Fitting a nanobody to the strands and loops of a DUF3889 domain

The chemical problem at this site was to cover a surface on which aromatic rings lie among threonine, asparagine and glutamine side chains. Rings offer nonpolar area to bury, but polar groups buried along with them need hydrogen-bond partners to replace the water they lose. The target was a DUF3889 domain-containing protein from Bacillota, possibly one domain of it, and the binder was a 118-residue nanobody. All structures and binding effects described here were computed, and none was measured experimentally.

Target sequence: MLHMFNDVITFPPMKQGRTLVKTYNTYPNAIKQVSASLAGIDYGFSEEQGMFFRSETEVSSTVLTPYQFQISVTFGFRSRQFDKPTDAHIKYNVIAEFR

Starting nanobody: EVQLVESGGGLVQPGGSLRLSCTASGMSSRINAMGWYRQAPGNQRELAATIFGERDPIYADSVKGRFTISRDKNTVYLQMNSLKPEDTAVYYCHLFPASGGIISAEYWGQGTQVTVSS

Co-folded model of the target and the binder:
């Protein structure tokens, strides 16, 4: 049986990359496998901050127990001179397969 | 609103025992999973033990055979035996209510300190 949904992780203003996680419970459905994919990115800079050289966004999944999985989102960027980004909202899709 | 109240932490010698308890109140639905995560200074929060439903426990490998989780209605207990210095952490009660799907609120207690002095 497949279950599909969307969720979001919000990163506070930060200067460097960070990983945040969200844990999900599936009991009584035992997890066969879980897949996650990036669905959207919403972040910005003030007009005085200039451009960034590199931005990284990674979404991954990990099965912790037969009934719990975790989505990990790593978000960060590199900028030449300015490092006061806004909040970042990282949306992802999840597909969970149950036994 | 759901509230989790933890108790039972403290200071013990290596080899000692403690029993943690956590009571959930304000539930509008059944409890699907209840348990304990722990966090040592400088580390990420990690699973210690979770009981699914009323009788399906799962333990982290590091505590198997030493910790026992049990549940009575809205209260979860963690019996911690043969405590080691590496068990020193803040223990957080964790709860998932029952829902029609995977997306449900997770709830956390404020944490209770367990210190095992060498």
């Amino acid at each position: 049986m497949l279950h599909m949904f969307n969720d979001v992780i919000t990163f506070p203003p930060m200067k460097q990359g960070r990983t945040l996680v969200k844990t999900y419970n599936t009991y009584p459905n035992a997890i066969k496998q879980v897949s996650a994919s990036l669905a959207g990115i919403d972040y910005g800079f003030s007009e005085e901050q200039g451009m960034f050289f590199r931005s990284e966004t990674e979404v991954s999944s990990t099965v912790l127990t037969p009934y719990q999985f975790q989505i990990s989102v790593t978000f960060g960027f590199r900028s030449r001179q300015f490092d006061k980004p806004t909040d970042a909202h990282i949306k992802y899709n999840v597909i969970a397969e149950f036994r | 609103e759901v509230q989790l109240v933890e108790s039972g932490g403290g200071l013990v010698q290596p080899g000692g025992s403690l029993r943690l308890s956590c009571t959930a109140s304000g539930m509008s639905s059944r409890i699907n999973a209840m348990g304990w995560y722990r966090q040592a200074p400088g580390n990420q929060r990690e699973l210690a033990a979770t009981i699914f439903g009323e009788r399906d426990p799962i333990y982290a490998d590091s505590v198997k055979g030493r910790f026992t989780i049990s549940r009575d209605k809205n209260t979860v207990y963690l019996q911690m035996n043969s405590l080691k210095p590496e068990d020193t952490a803040v223990y957080y009660c964790h709860l998932f209510p029952a829902s029609g799907g995977i997306i449900s609120a997770e709830y956390w207690g404020q944490g209770t300190q367990v210190t095992v002095s060498s």

Residues are numbered sequentially along each chain, without an antibody numbering scheme. In the starting model, the binder's CDR1 and CDR2 loops met the target around Tyr27, with CDR2 extending to the stretch from Thr65 to Gln68. CDR3 covered the target's Thr23 to Thr26 and a neighbouring aromatic patch. Each variant was built on the baseline, the best design up to that point, and compared with it.

The first variant combined Ala33Asp in CDR1 with Ile58Arg in CDR2. Ala33 had grazed the target's Asn25, and Ile58 had rested on its Thr65 and Pro66. After these substitutions, the binder was predicted to bind more loosely and could not be placed reliably. Either new charge may have been awkward beside these uncharged residues.

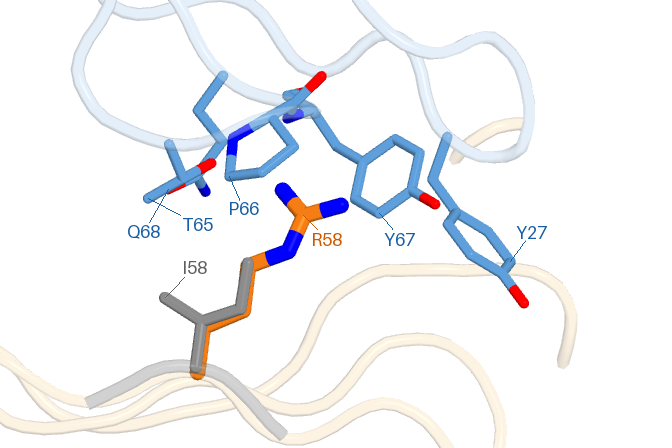
Ile58Arg near target Thr65, Pro66 and Tyr67, with the variant laid onto the earlier pose; in close-ups the old side chain is gray, the new one orange and target residues blue. Dashes in these pictures mark polar contacts in a single prediction; the description keeps to bonds found in a majority of the models.

Phe96Trp enlarged a CDR3 ring that lay across the target's strand at Thr23, Tyr24 and Asn25. This variant was predicted to engage the target less strongly than the baseline, and its position was uncertain. Since the substitution stood alone, it suggested that tryptophan's larger ring fitted this space poorly.

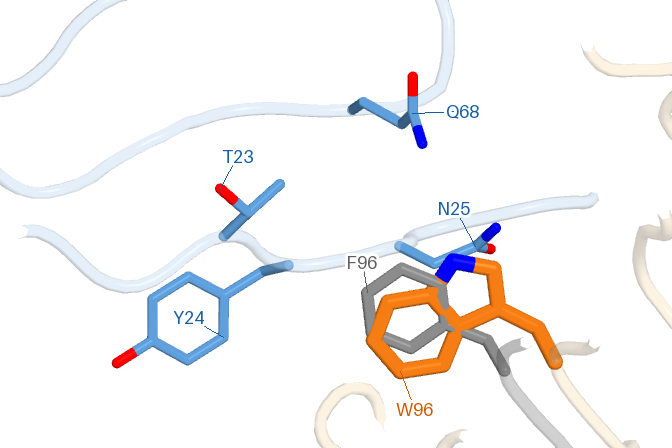
Phe96Trp beside target Thr23, Tyr24 and Asn25.

Asn32Leu came with Glu106Leu. Asn32, in CDR1, had hydrogen-bonded to the target's Asn25 and to the backbone of Tyr27, while also leaning on that tyrosine; Glu106, in CDR3, only brushed target Thr23. Following the pair, the target was expected to be bound less well, with no dependable arrangement of the chains. Leucine cannot make the amide's hydrogen bonds, which was a plausible cause.

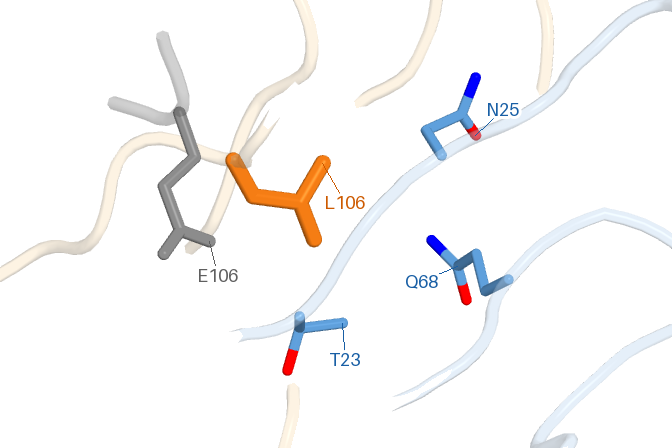
Glu106Leu near target Thr23, Asn25 and Gln68.

Asn32Leu was then paired with Gly53Tyr, replacing both that amide and a CDR2 glycine that skimmed target Tyr27. The combination impaired predicted binding and left the docking unresolved. Crowding by the new ring may have compounded the missing hydrogen bonds.

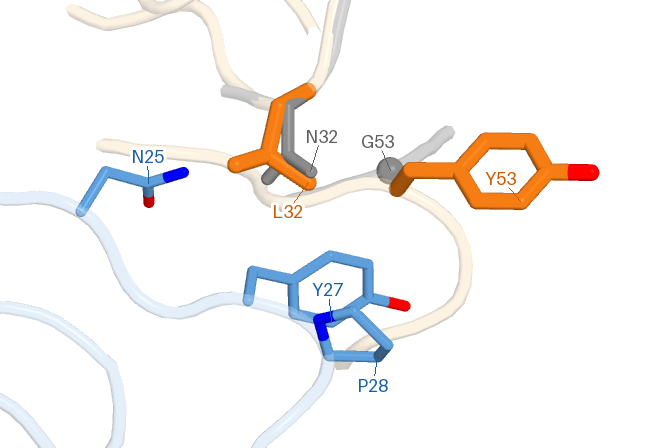
Asn32Leu and Gly53Tyr near target Asn25 and Tyr27, with the variant laid onto the earlier pose.

Asp56Arg reversed the charge of a CDR2 residue that lay against target Tyr27 and hydrogen-bonded to it, while Phe96Trp again altered the ring over the target's strand. With both in place, the target was modelled as more weakly held, in no trustworthy orientation. The tryptophan had already fared poorly alone, so little could be inferred about arginine.

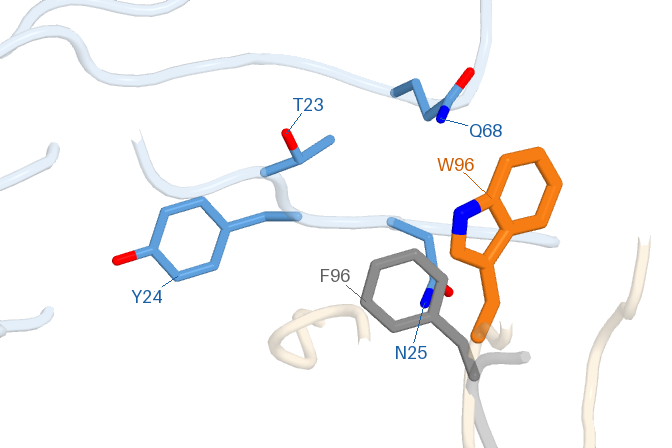
Phe96Trp, from the pair with Asp56Arg, beside target Thr23, Tyr24 and Asn25.

Phe96Ile and Glu106Gly removed the ring covering target Thr23 to Asn25 and the glutamate at the edge of Thr23. After these changes, the binder was expected to bind more loosely, and its placement was doubtful. A branched side chain may be a poor substitute for a flat ring here, although the glycine could also have loosened CDR3.

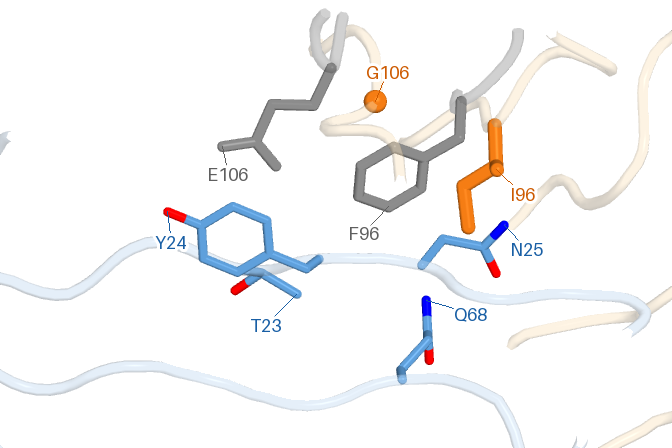
Phe96Ile and Glu106Gly near target Thr23, Tyr24 and Asn25.

Asn32Val with Glu106Leu revisited the amide bonded to target Asn25 and Tyr27 and the glutamate near Thr23. The variant engaged the target less strongly than the baseline in the calculation, without settling convincingly anywhere. Valine is closer than leucine to asparagine in size, but equally lacks a polar group.

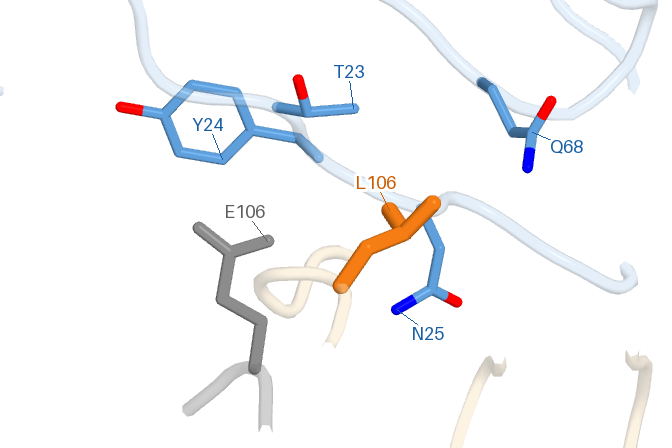
Glu106Leu, from the pair with Asn32Val, near target Thr23, Tyr24 and Asn25.

Gly53His added a side chain at the fringe of target Tyr27, and Phe96Pro replaced the ring on target Thr23 to Asn25. Following these substitutions, the target was predicted to be bound less well, and no reliable complex emerged. Proline offers little surface and restricts the backbone, either of which might have mattered, as might the histidine's bulk.

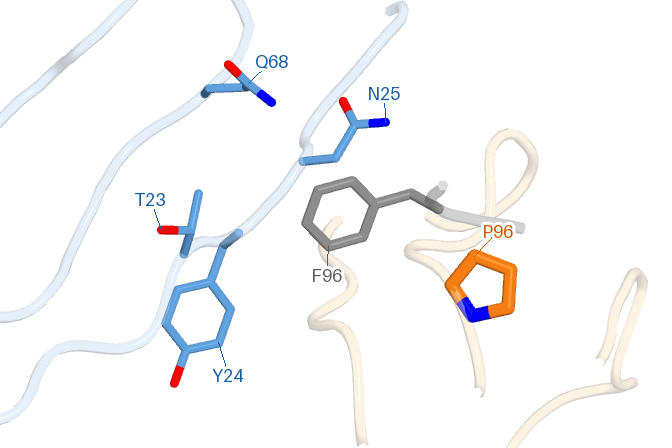
Phe96Pro beside target Thr23, Tyr24 and Asn25.

Ala33Leu and Ile103Tyr enlarged the alanine just reaching target Asn25 and a CDR3 isoleucine resting on target Phe5. Together they reduced computed binding, and the binder's location became unclear. One of the larger side chains perhaps lacked room, but there were no dependable contacts to show which.

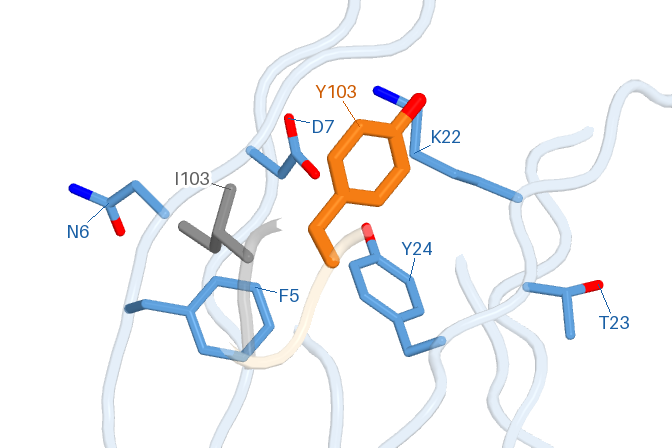
Ile103Tyr near target Phe5, Asp7, Lys22 and Tyr24.

Ile102Pro changed the CDR3 residue nestled among the target's His3, Phe5, Tyr24, Thr26, Phe69 and Phe98. The target was predicted to be held about as tightly as before, and the baseline stayed. Proline kept only His3 and Phe98, while the binder's Ile103 picked up target His3, Tyr24 and Phe69. Elsewhere, Asn32 lost its hydrogen bond to target Asn25, and Asp56 its packing against target Tyr27. The neighbouring isoleucine apparently compensated by covering part of the aromatic patch.

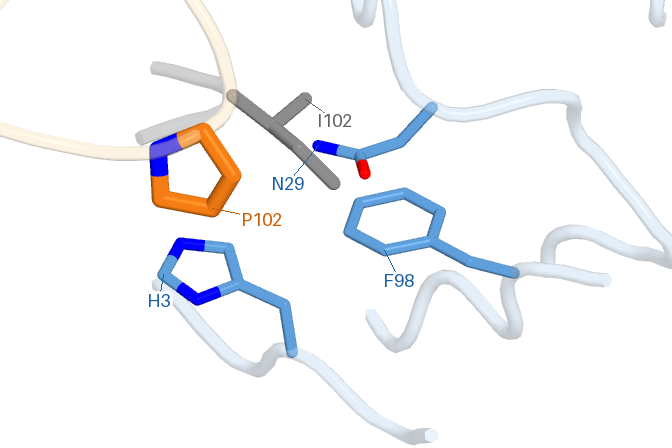
Ile102Pro near target His3, Asn29 and Phe98, with the old binder laid onto the new pose.

Asn32Ile and Gly53Trp replaced the amide bonded to target Asn25 and Tyr27 and the glycine bordering Tyr27. After this pair, the binder was modelled as binding more loosely, with an ill-defined orientation. The result again fitted a need for hydrogen bonding at binder position 32 or for space at 53, though neither was ever changed alone.

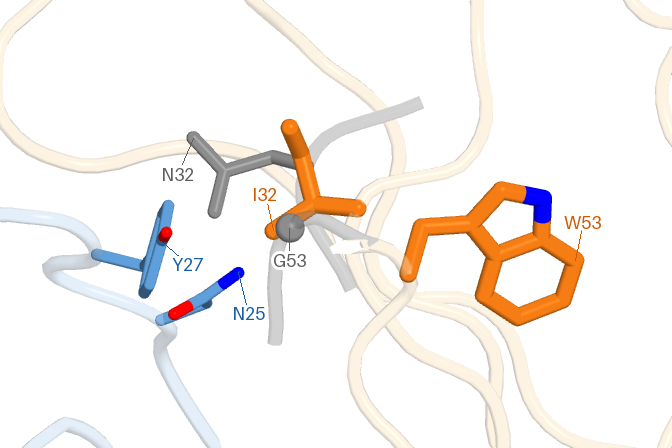
Asn32Ile and Gly53Trp beside target Asn25 and Tyr27.

Ala33Ser added a hydroxyl to the residue grazing target Asn25. The variant was predicted to engage the target about as strongly as the baseline and was not retained. Serine made no persistent contact. In CDR3, Ile103 left target Phe5 and formed a main-chain hydrogen bond with target Asn25, while Ser104 met target Lys22 and Tyr24. A small side chain seemed tolerable at position 33, though its contacts did not explain the change in CDR3.

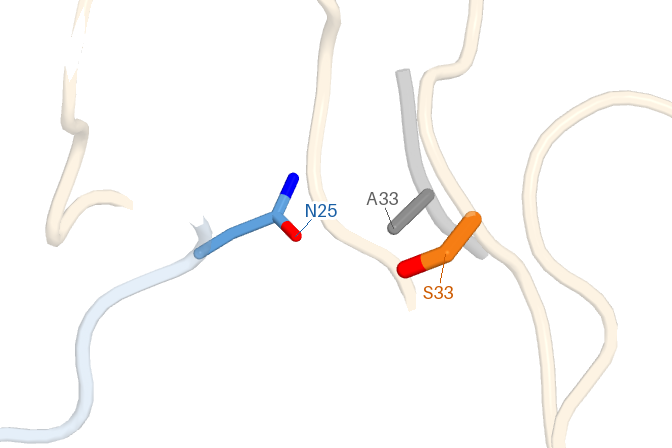
Ala33Ser beside target Asn25.

Phe52Val shortened the CDR2 residue that lay against the target's Tyr27, Tyr67 and Gln68. Following this single substitution, the target was expected to be bound less well, and the binder found no credible position. Valine was probably too small to bridge the tyrosines, which come from separate target loops.

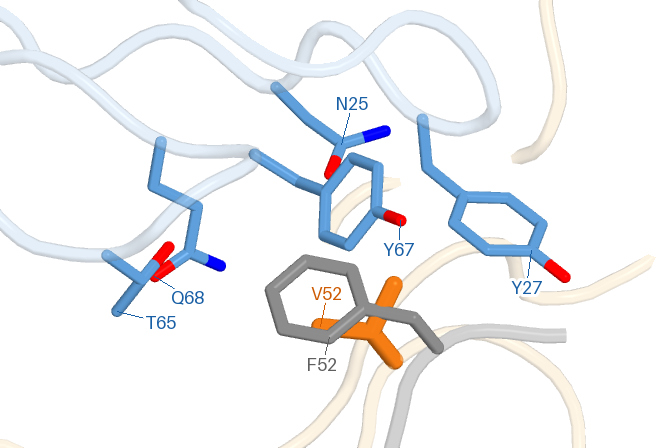
Phe52Val among target Tyr27, Tyr67 and Gln68.

Phe52Trp and Phe96Val enlarged the ring between those target tyrosines and removed the one over target Thr23 to Asn25. The pair impaired predicted binding and left the complex poorly defined. Added bulk in CDR2 evidently did not offset the change in CDR3, and may have been a liability itself.

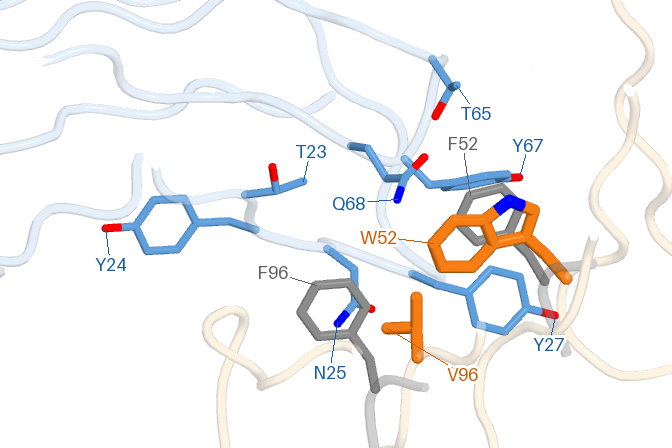
Phe52Trp and Phe96Val near target Thr23, Tyr24, Asn25, Tyr27 and Tyr67.

Asp56Glu lengthened the acid bonded to target Tyr27, and Gly101Pro replaced a CDR3 glycine with no lasting target contact. With both adopted, the target was predicted to be held more tightly, and this variant became the baseline. Glu56 now hydrogen-bonded to target Tyr67 and lay against it, while Pro101 touched target His3. The binder's Ile103 exchanged target Phe5 for packing and a main-chain hydrogen bond with Asn25; Ser104 gained target Tyr24, and Ile102 lost target Thr26. The acid's longer reach, a stiffer CDR3 or both may have helped. The main-chain bond had also appeared with Ala33Ser, so it was unlikely to be the whole explanation.

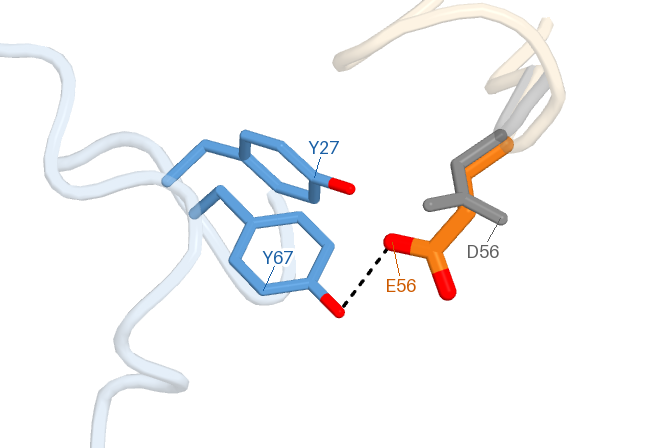
Asp56Glu beside target Tyr27 and Tyr67.

Phe52Leu and Ile58Val trimmed two CDR2 residues. In the new baseline, Phe52 contacted the target's Asn25, Tyr27, Tyr67 and Gln68, and Ile58 its Thr65. After these substitutions, the binder was predicted to bind far more loosely and could not be docked with confidence. Loss of the ring was a likely contributor, given Phe52Val, although the smaller residue at 58 may have added to it.

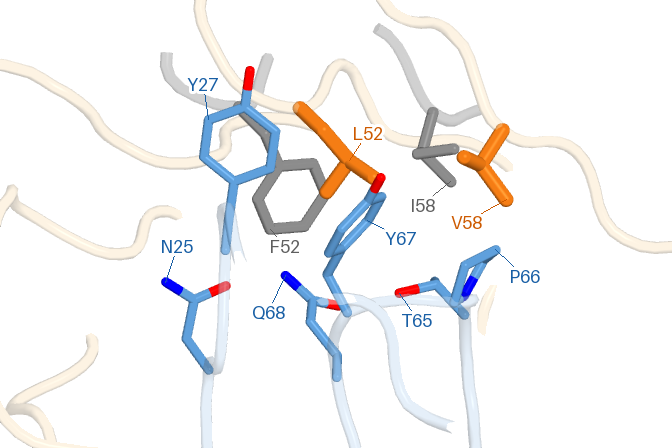
Phe52Leu and Ile58Val near target Tyr27, Thr65, Tyr67 and Gln68.

Ile58Tyr replaced the isoleucine on target Thr65, and Ala105Asp changed a CDR3 residue with no stable contact. This variant was predicted to engage the target more strongly than the baseline, and both substitutions were carried forward. Tyr58 lay over target Thr65 and Pro66 and hydrogen-bonded to the backbone of Leu64. The binder's Phe52 also gained target Thr65, while Ile103 lost its packing against target Asn25. Asp105 made no lasting contact, so the tyrosine, with a ring suited to proline and a hydroxyl for the backbone, was the likelier contributor, though it was not tested alone.

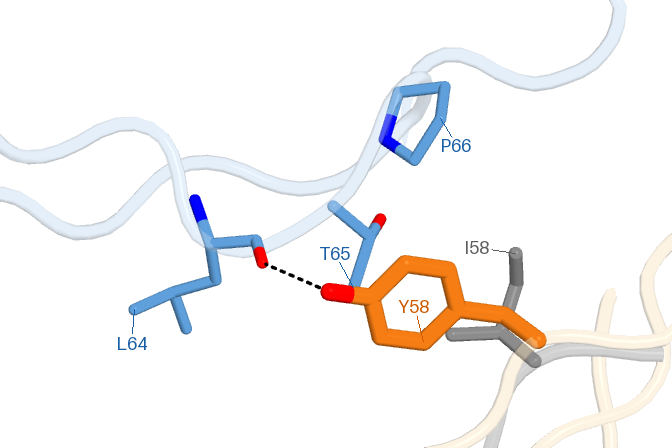
Ile58Tyr beside target Leu64, Thr65 and Pro66.

Pro101Ile replaced the proline, which by then only brushed the target's His3, Asn25 and Thr26. Following this substitution, the target was predicted to be bound better, and the variant became the baseline. Ile101 reached target Phe98, and Ile102 regained target Thr26. The gain probably came from fuller nonpolar coverage of the aromatic patch, and it implied that proline's rigidity was not required.

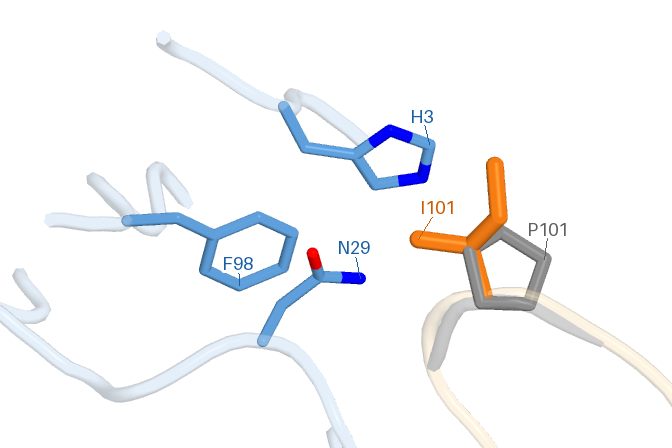
Pro101Ile near target His3, Asn29 and Phe98.

That design was the best of the run, differing from the start by Asp56Glu, Ile58Tyr, Gly101Ile and Ala105Asp. Its predicted binding was far better than the starting nanobody's, although the modelled interface was only moderately certain.

Final nanobody: EVQLVESGGGLVQPGGSLRLSCTASGMSSRINAMGWYRQAPGNQRELAATIFGEREPYYADSVKGRFTISRDKNTVYLQMNSLKPEDTAVYYCHLFPASGIIISDEYWGQGTQVTVSS

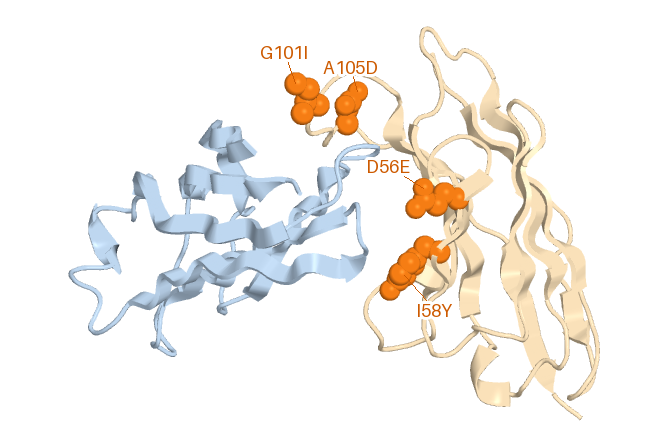
The whole final complex, with the target pale blue, the binder pale orange and side chains that differ from the start as orange spheres.

Taken together, the predictions favored phenylalanine at binder position 52, between target Tyr27 and Tyr67, and at 96, over target Thr23 to Asn25. They favored nonpolar side chains at 101 and 102 for the patch around target Phe98, with isoleucine at both in the best design, although proline was tolerated at 102. The binder's main chain at 103 bonded to target Asn25, and Ser104 rested on target Tyr24.

The favored polar groups each had a specific partner: Asn32 for target Asn25 and the Tyr27 backbone, Glu56 for target Tyr67, and Tyr58 for the target's Leu64 backbone. All three preferences rested on paired substitutions, and the value of Asp105 remained unknown.

The clearest things to avoid were valine at binder position 52 and tryptophan at 96. With less certainty, the predictions also disfavored other replacements of those rings, aliphatic residues at 32, bulk at 33, 53 or 103, arginine at 56 or 58, and loss of Glu106. They favored keeping the central rings and the amide while extending contact toward the target's Leu64 to Tyr67 on one side and Phe98 on the other.